# Side-chain replacements in a minibinder for a DUF2505 protein

The starting design is a 63-residue minibinder that rests its second helix and second strand against a DUF2505 domain-containing protein from Gammaproteobacteria.

Target sequence: MPSTSHYRFQFERSSEQINQAYSDPRYFERMAQAIGGLNVQVLEGRLDAQRMRTVMRMHLDPITPLPGFARKIINGAITITHTVEWNAADRSGSMEVIAAHIPYRATSRMRLESVADTTTDVVSDWTLSIRLPLVGSALERIADEEVRLRLQAECDACDQLMTGA

Starting binder: MTIEEIIKYARENVKDLNDRPMIQEVLDFFKSQGIKRVLLRATKDEDGNPLIQVDYYDENKRR

In silico complex, binder last:
């Protein structure tokens, strides 16, 4: 059974500011680098009226040390394809992450919730699936913590990401 | 299902003997995470072929 998680991260920016950032494919390229993406390649970046879509390929090294069973399967950086779609009209979107060499798929639904004039929660619901015999559910639990850490890294980098630095 | 029963089932249904130490590593990992109960769950891979996972009951999921 896939792992599901609910995350809420608070940004010291208005929902309008975040909606503008998420409507720009270049934001997600910068975000990919800020969360530790290596050799980030933008395969698609487009904005059609109210809809933004990016597709990126990158390599990610695990943030936390892997237990022995995971190291037997993951022996270095993992190549992923990272897809984002954002709808500026309703301030919501989705992400999908697919790994190249393991049967990993993560998807999310995201939305903005304004907390105050300059404070916004980015709320996301994630579903993670690793369809490997024996170890899949344990790896999903490890991968879920990796997702949490990457989302925290985006939140921590808010000033850098919003100013383009 | 007990840990011993899970190991027995996996041994009978796993083709590579190296998987037995991996099963114990998975069980140890779940224990370190505060997981109290585990089970074997039958599911399918991306091609629809059957596979068995060591799965768990997450009694305190908060994330």
């Amino acid at each position: 059974m896939p792992s599901t998680s609910h995350y809420r991260f608070q940004f010291e920016r208005s929902s309008e500011q975040i909606n503008q950032a998420y409507s720009d494919p270049r934001y997600f390229e910068r975000m990919a680098q800020a969360i530790g993406g290596l050799n980030v390649q933008v395969l698609e970046g487009r904005l059609d009226a109210q809809r933004m879509r990016t597709v990126m390929r990158m390599h990610l090294d695990p943030i936390t040390p892997l237990p022995g069973f995971a190291r037997k399967i993951i022996n270095g950086a993992i190549t992923i394809t990272h897809t984002v779609e954002w709808n500026a009209a309703d301030r919501s979107g989705s992400m999908e992450v697919i790994a190249a060499h393991i049967p990993y798929r993560a998807t999310s639904r995201m939305r903005l919730e304004s907390v105050a004039d300059t404070t916004t929660d980015v709320v996301s619901d994630w579903t993670l699936s690793i369809r490997l015999p024996l170890v899949g559910s344990a790896l999903e639990r490890i991968a879920d913590e990796e997702v949490r850490l990457r989302l925290q890294a985006e939140c921590d980098a808010c000033d850098q990401l919003m100013t383009g630095a | 299902m007990t840990i011993e029963e899970i190991i027995k089932y996996a041994r009978e249904n796993v083709k590579d003997l190296n998987d037995r130490p991996m099963i114990q590593e998975v069980l140890d990992f779940f224990k370190s995470q505060g997981i109290k109960r585990v089970l074997l769950r039958a599911t399918k891979d991306e091609d629809g072929n059957p596979l068995i996972q060591v799965d768990y009951y997450d009694e305190n999921k908060r994330r």

All structures and outcomes here are computed predictions, not measurements.

The binder's helix lays Met22, Val26, Phe29 and Phe30 across a largely nonpolar target surface that includes Phe69, Val135, Ala138 and Ile142. Its strand hydrogen-bonds to the backbone of the target's loop around Leu134. Binder Glu25 and Asp58 form salt bridges with target Lys72 and Arg141, respectively.

Each variant is compared with the parent, the best design so far. Residues numbered above 63 always belong to the target.

## Q53D and Y56E

Are Q53D and Y56E worth making? Probably not; binding is predicted to fall. In the parent, binder Gln53 hydrogen-bonds to target Ser137 and the backbone of Ile130 and Leu132, while binder Tyr56 leans on Ser137. The variant has no reliable placement, so its contacts are unknown, but aspartate cannot donate hydrogen bonds as glutamine does.

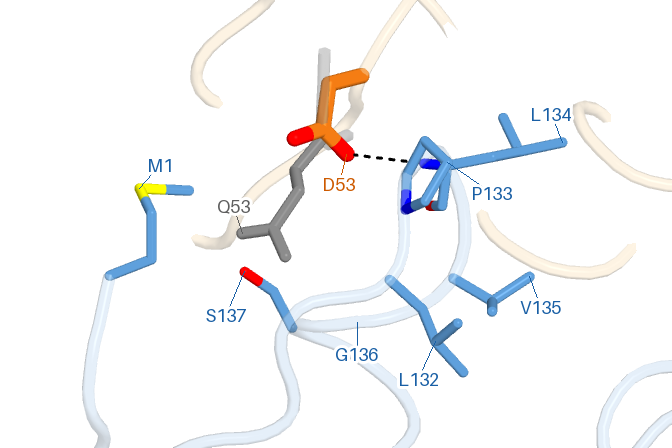
Q53D near target Leu132, Leu134 and Ser137, with the old side chain gray, the new one orange and target residues blue. In every panel, a dashed line is a polar contact in that particular model; only those that persist from model to model count as bonds in the text.

## L51A and Q53M

If the binder carried L51A and Q53M, would its predicted binding get stronger? No, it would weaken. Binder Ala51 still meets target Pro133 but no longer reaches Leu132. Binder Met53 trades glutamine's hydrogen bonds for contact with Pro133. Either loss could loosen the hold on the loop.

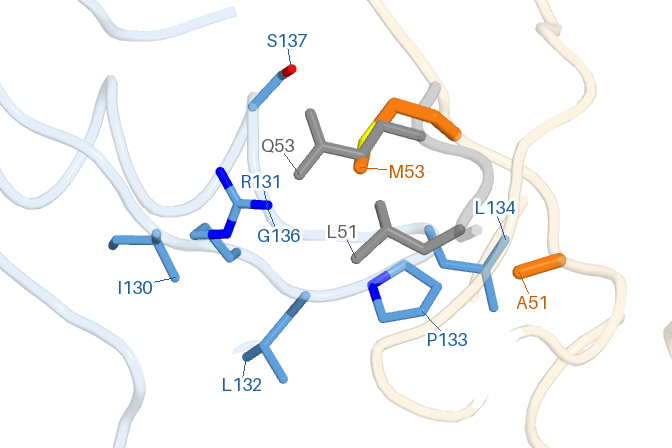
Q53M and L51A beside target Leu132, Pro133 and Ser137.

## A10L and E46G

In the model, do A10L and E46G tighten or loosen the complex? Neither; it is about unchanged. Binder position 10 makes no lasting target contact either way. Binder Gly46 gives up glutamate's contact with target Pro103 and only grazes Arg131, suggesting that this edge contributes little.

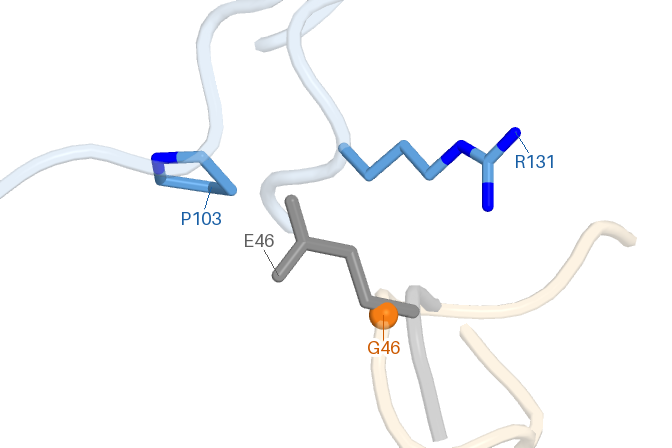
E46G with target Pro103 and Arg131.

## I52V and V54I

Is there anything to gain from I52V and V54I? Probably, yes; better binding is predicted. Both binder positions keep their backbone hydrogen bonds with target Leu134, and the longer Ile54 now also presses against that leucine. Both new residues suit a strand, and the shifted bulk may fit Leu134 more snugly. The pair is carried forward as the new parent.

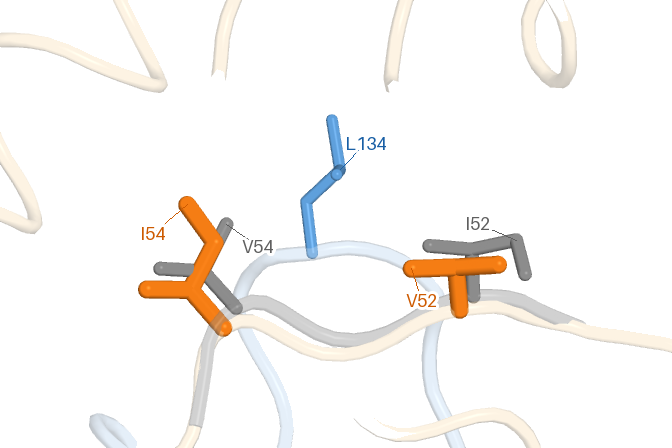
V54I and I52V around target Leu134.

## F29W and R37E

Would F29W and R37E strengthen predicted binding? No, it would stay about the same. Binder Trp29 covers the same target residues as phenylalanine: Pro67, Phe69, Ala138, Arg141 and Ile142. Binder position 37 stays out of the interface, and binder Gln33 loses its hydrogen bond to Arg141. The larger ring seems tolerated, but the parent stands.

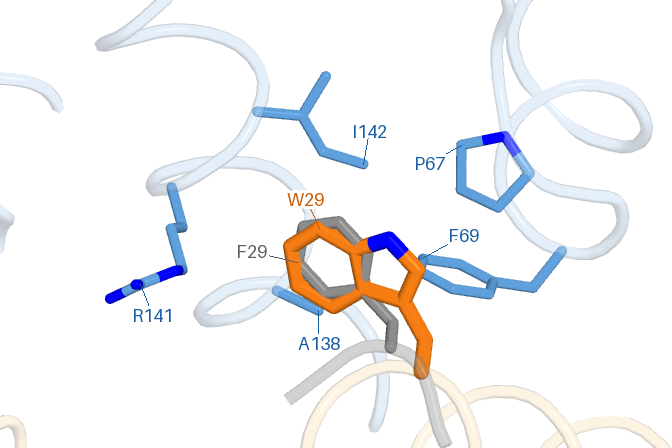
F29W among target Pro67, Phe69, Ala138, Arg141 and Ile142.

## F29L, R41Q and Q53K

Do F29L, R41Q and Q53K tighten or loosen the modelled complex? They loosen it greatly. Binder Leu29 no longer reaches target Pro67 or Arg141, and binder Gln41 loses arginine's hydrogen bond to target Met1. Binder Lys53 exchanges glutamine's hydrogen bonds for a salt bridge with Glu140, while binder Glu25 loses its bridge to Lys72. The new charge pair apparently cannot offset these losses.

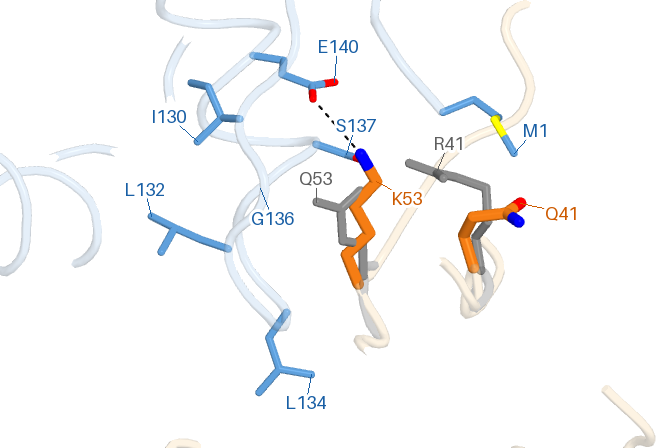
Q53K and R41Q near target Met1, Leu134 and Glu140.

## F30H, L51M and Q53R

Are F30H, L51M and Q53R worthwhile? Probably not; a drop in binding is expected. Binder His30 adds a hydrogen bond to target Ser137, Met51 keeps leucine's contacts, and Arg53 pairs with target Glu140. However, binder Ile54 trades its backbone bond with Leu134 for one with Ser137, and binder Gln33 and Asp55 lose hydrogen bonds. The added polar contacts may merely displace existing ones.

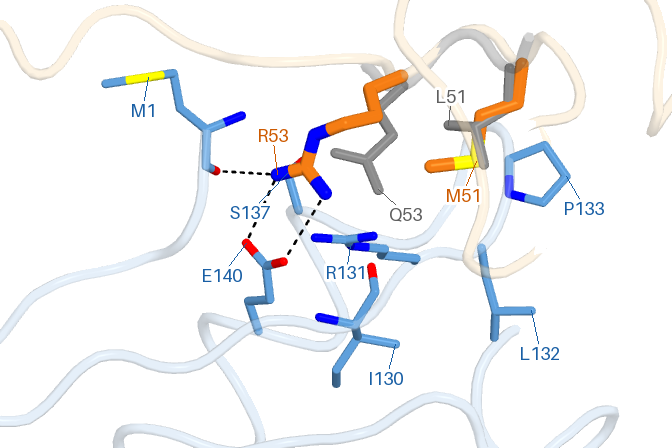
Q53R and L51M near target Leu132, Pro133 and Glu140.

## E25Y and F29Y

With E25Y and F29Y, would the binder be predicted to hold more strongly? No, it would weaken. The binder sits differently, and neither tyrosine keeps a stable target contact. Binder Glu25's ties to target Phe69 and Lys72 vanish, as does Phe29's nonpolar seat. Losing the charge or burying a hydroxyl could each be responsible.

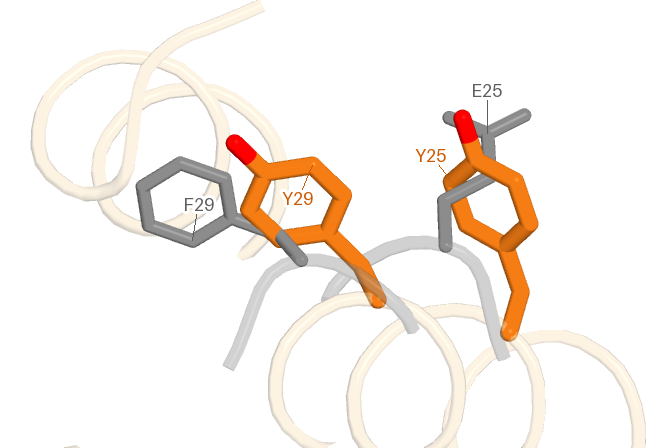
F29Y and E25Y with the binders superimposed and no target residue close enough to draw.

## E25N and F30L

Which way do E25N and F30L move the modelled complex? They loosen it sharply. The binder again shifts, leaving both new side chains without lasting target contacts. Asparagine lacks binder Glu25's charge and reach toward target Lys72, and leucine lacks Phe30's flat face against Ser137 and Ala138. Both may help position the helix.

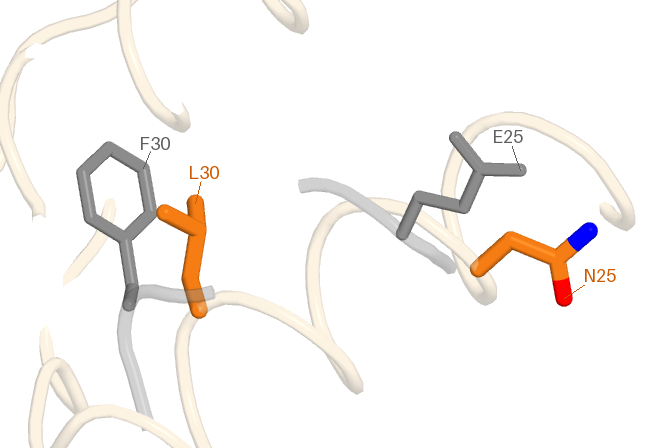
E25N and F30L with the binders superimposed and no target residue near enough to show.

## M22Q, Q33I and I35L

Would M22Q, Q33I and I35L pay off? Probably not; binding is predicted to fall steeply. The model cannot settle on a placement. In the parent, binder Met22 lies against target Val135, while binder Gln33 and Ile35 meet Arg141. A polar glutamine may suit Val135 poorly, and isoleucine cannot supply Gln33's hydrogen bond.

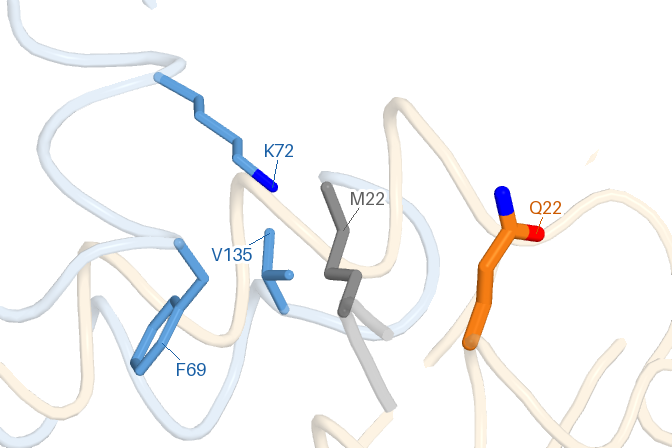
M22Q overlaid on the parent's pose, near target Phe69, Lys72 and Val135.

## K44E and R62S

Would K44E and R62S make predicted binding stronger? No, it would remain much the same. Binder position 44 only brushes target Arg131 with either charge, and binder position 62 has no persistent contact. Both probably lie too far out to matter.

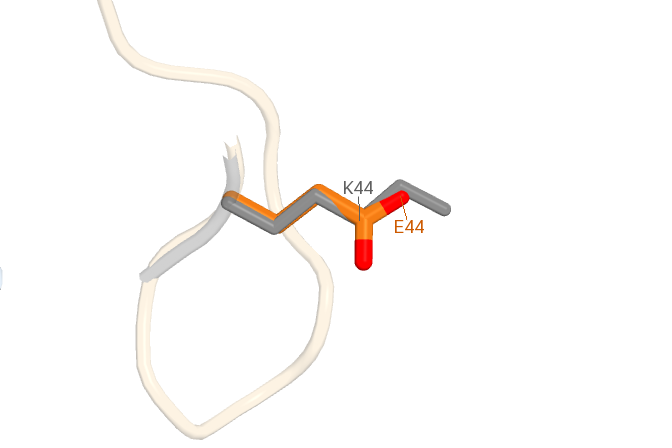
K44E, with no target residue close enough to draw.

## M22L and R41H

Do M22L and R41H tighten or loosen the computed complex? Neither, to any clear degree. Binder Leu22 preserves the nonpolar contact with target Val135. Binder His41 still touches target Met1 but drops the hydrogen bond to its backbone, which therefore looks dispensable.

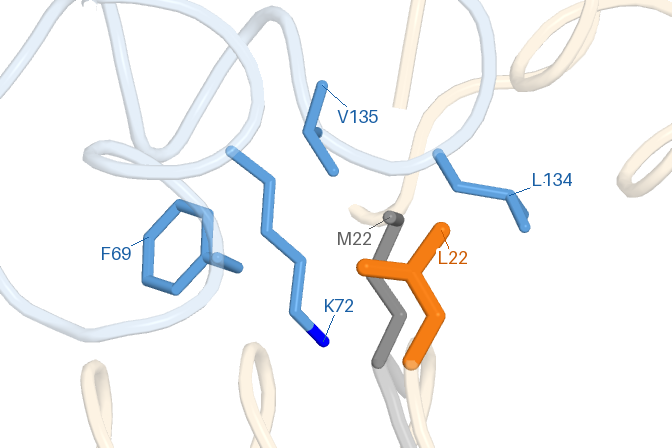
M22L near target Phe69, Leu134 and Val135.

## F30D, R41K and K44S

Are F30D, R41K and K44S worth trying? Probably not; a large loss of binding is predicted. No dependable complex emerges. Binder positions 41 and 44 have tolerated other replacements, so suspicion falls on Asp30, which would put a charge where a ring covers target Ser137 and Ala138.

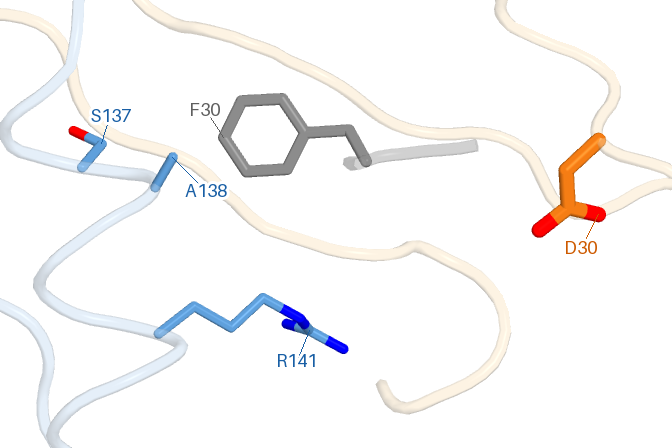
F30D overlaid on the parent's pose, beside target Ser137, Ala138 and Arg141.

## P21M, F29W and R37E

If the binder carried P21M, F29W and R37E, would predicted binding get stronger? Yes, it would. F29W and R37E alone made little difference to this same parent, so P21M tips the balance. Binder Met21 has no lasting target contact, and Trp29 keeps phenylalanine's partners. Removing proline may let the helix settle differently: binder Met22 now reaches target Leu134, although Gln33 largely withdraws from Arg141. All three replacements pass into the new parent.

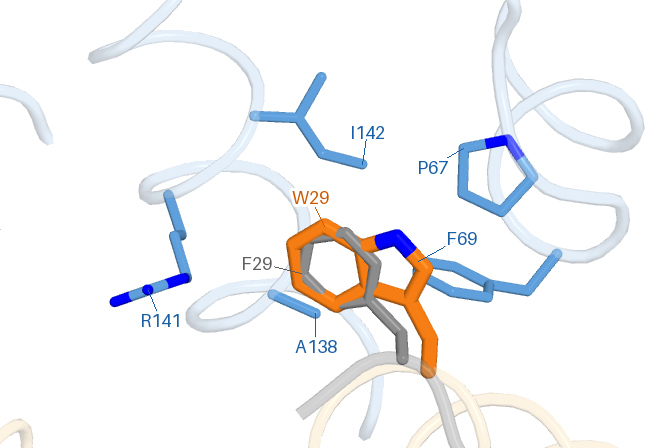
F29W facing target Pro67, Phe69, Arg141 and Ile142.

## W29S and K61H

In the model, do W29S and K61H tighten or loosen the complex? They loosen it considerably. Binder Ser29 retains only target Phe69, abandoning Pro67, Ala138, Arg141 and Ile142. Binder His61 hydrogen-bonds to target Asp144, where lysine bonded to target Ser3. The uncovered nonpolar surface is the likelier cause.

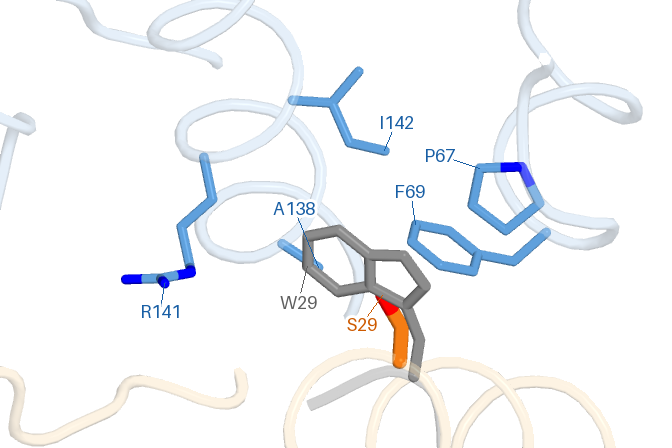
W29S with target Pro67, Phe69, Ala138 and Ile142.

## V26K, L51A and D58E

Is it worth introducing V26K, L51A and D58E? Probably not; predicted binding falls a long way. The variant finds no trustworthy placement. Binder Lys26 would bring a charge between target Phe69 and Val135, a plausible cause. Ala51 also shrinks a side chain that meets the target's loop, and Glu58 lengthens the partner of target Arg141.

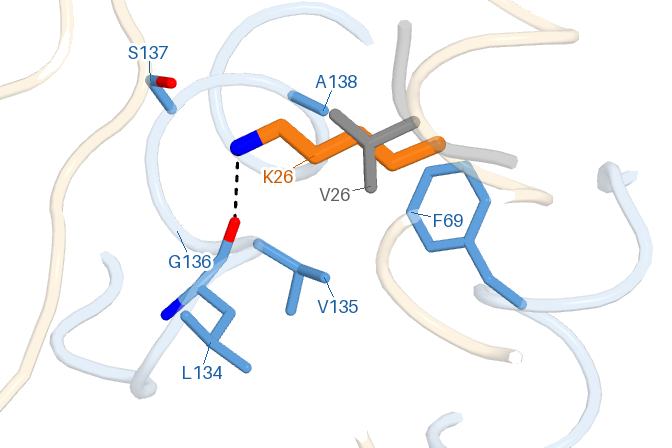
V26K overlaid near target Phe69, Val135 and Ala138.

## Q33Y, R41Y and K44R

Would Q33Y, R41Y and K44R raise predicted binding? No, they would lower it. Binder Tyr41 gains hydrogen bonds to target Met1 and Ser137, while Tyr33 and Arg44 contribute little contact. Binder Asp55 exchanges its hydrogen bond to Ser137 for a salt bridge with Arg141, and binder Met22 leaves Leu134. These mixed changes do not clearly explain the decline.

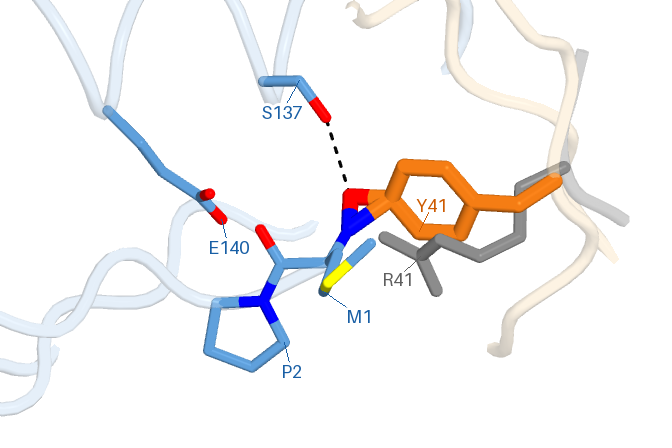
R41Y near target Met1, Ser137 and Glu140.

## W29I and R41H

Do W29I and R41H tighten or loosen the predicted complex? They loosen it severely. The model gives no credible pose. R41H was tolerated in an earlier parent, which points toward W29I. Isoleucine is nonpolar, but probably too compact to span the target from Pro67 to Arg141 as the ring does.

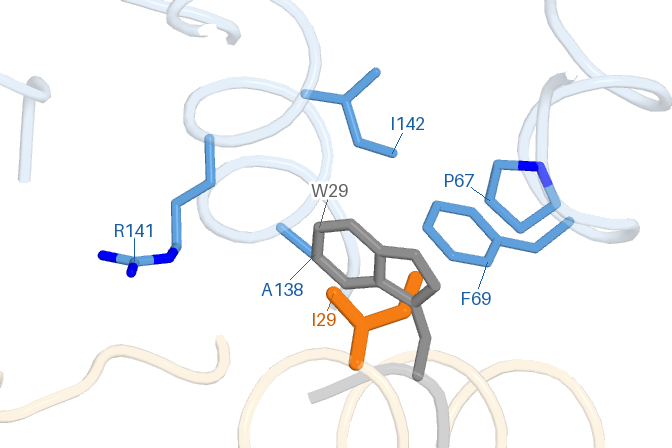
W29I overlaid among target Pro67, Phe69, Arg141 and Ile142.

## L39D and Q53W

Are L39D and Q53W worth making? Probably, yes; a gain in binding is predicted. Binder Trp53 gives up glutamine's hydrogen bonds and lies along target Arg131, Leu132 and Pro133. Binder Val52 gains contact with Leu134, and Ile54 a backbone hydrogen bond to Ser137. The broad ring may cover the loop better than the other side chains tried here, though Asp39, with no steady target contact, could help indirectly. Both replacements are kept.

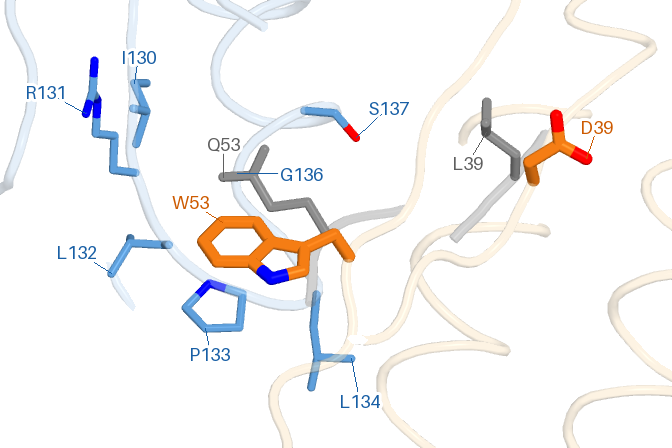
Q53W and L39D with target Arg131, Leu132 and Pro133.

## What the predictions favor

The best design carries P21M, F29W, R37E, L39D, I52V, Q53W and V54I. Its interface is confidently modelled, and its predicted binding is far better than the starting design's.

Final binder: MTIEEIIKYARENVKDLNDRMMIQEVLDWFKSQGIKEVDLRATKDEDGNPLVWIDYYDENKRR

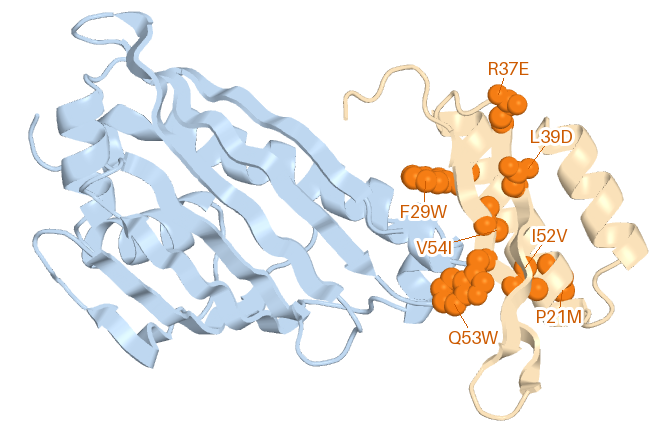
The final complex, with the target pale blue, the binder pale orange and side chains differing from the start as orange spheres.

Most replacements come in groups, so single-position preferences are inferences. On the binder's helix, the predictions favor phenylalanine or tryptophan at 29, phenylalanine at 30 and nonpolar residues at 22 and 26, covering the target around Phe69, Val135 and Ala138. Methionine is preferred to proline at 21. On the binder's strand, they favor Leu51 and Trp53 along the target's loop, with Val52 and Ile54 against Leu134. Binder Glu25 and Asp58 retain their salt bridges to target Lys72 and Arg141.

The predictions argue against smaller side chains at binder position 29, charges at 26, 30 or 53, and giving up Glu25. This target appears to reward broad nonpolar coverage and backbone hydrogen bonding more than added polar side-chain contacts.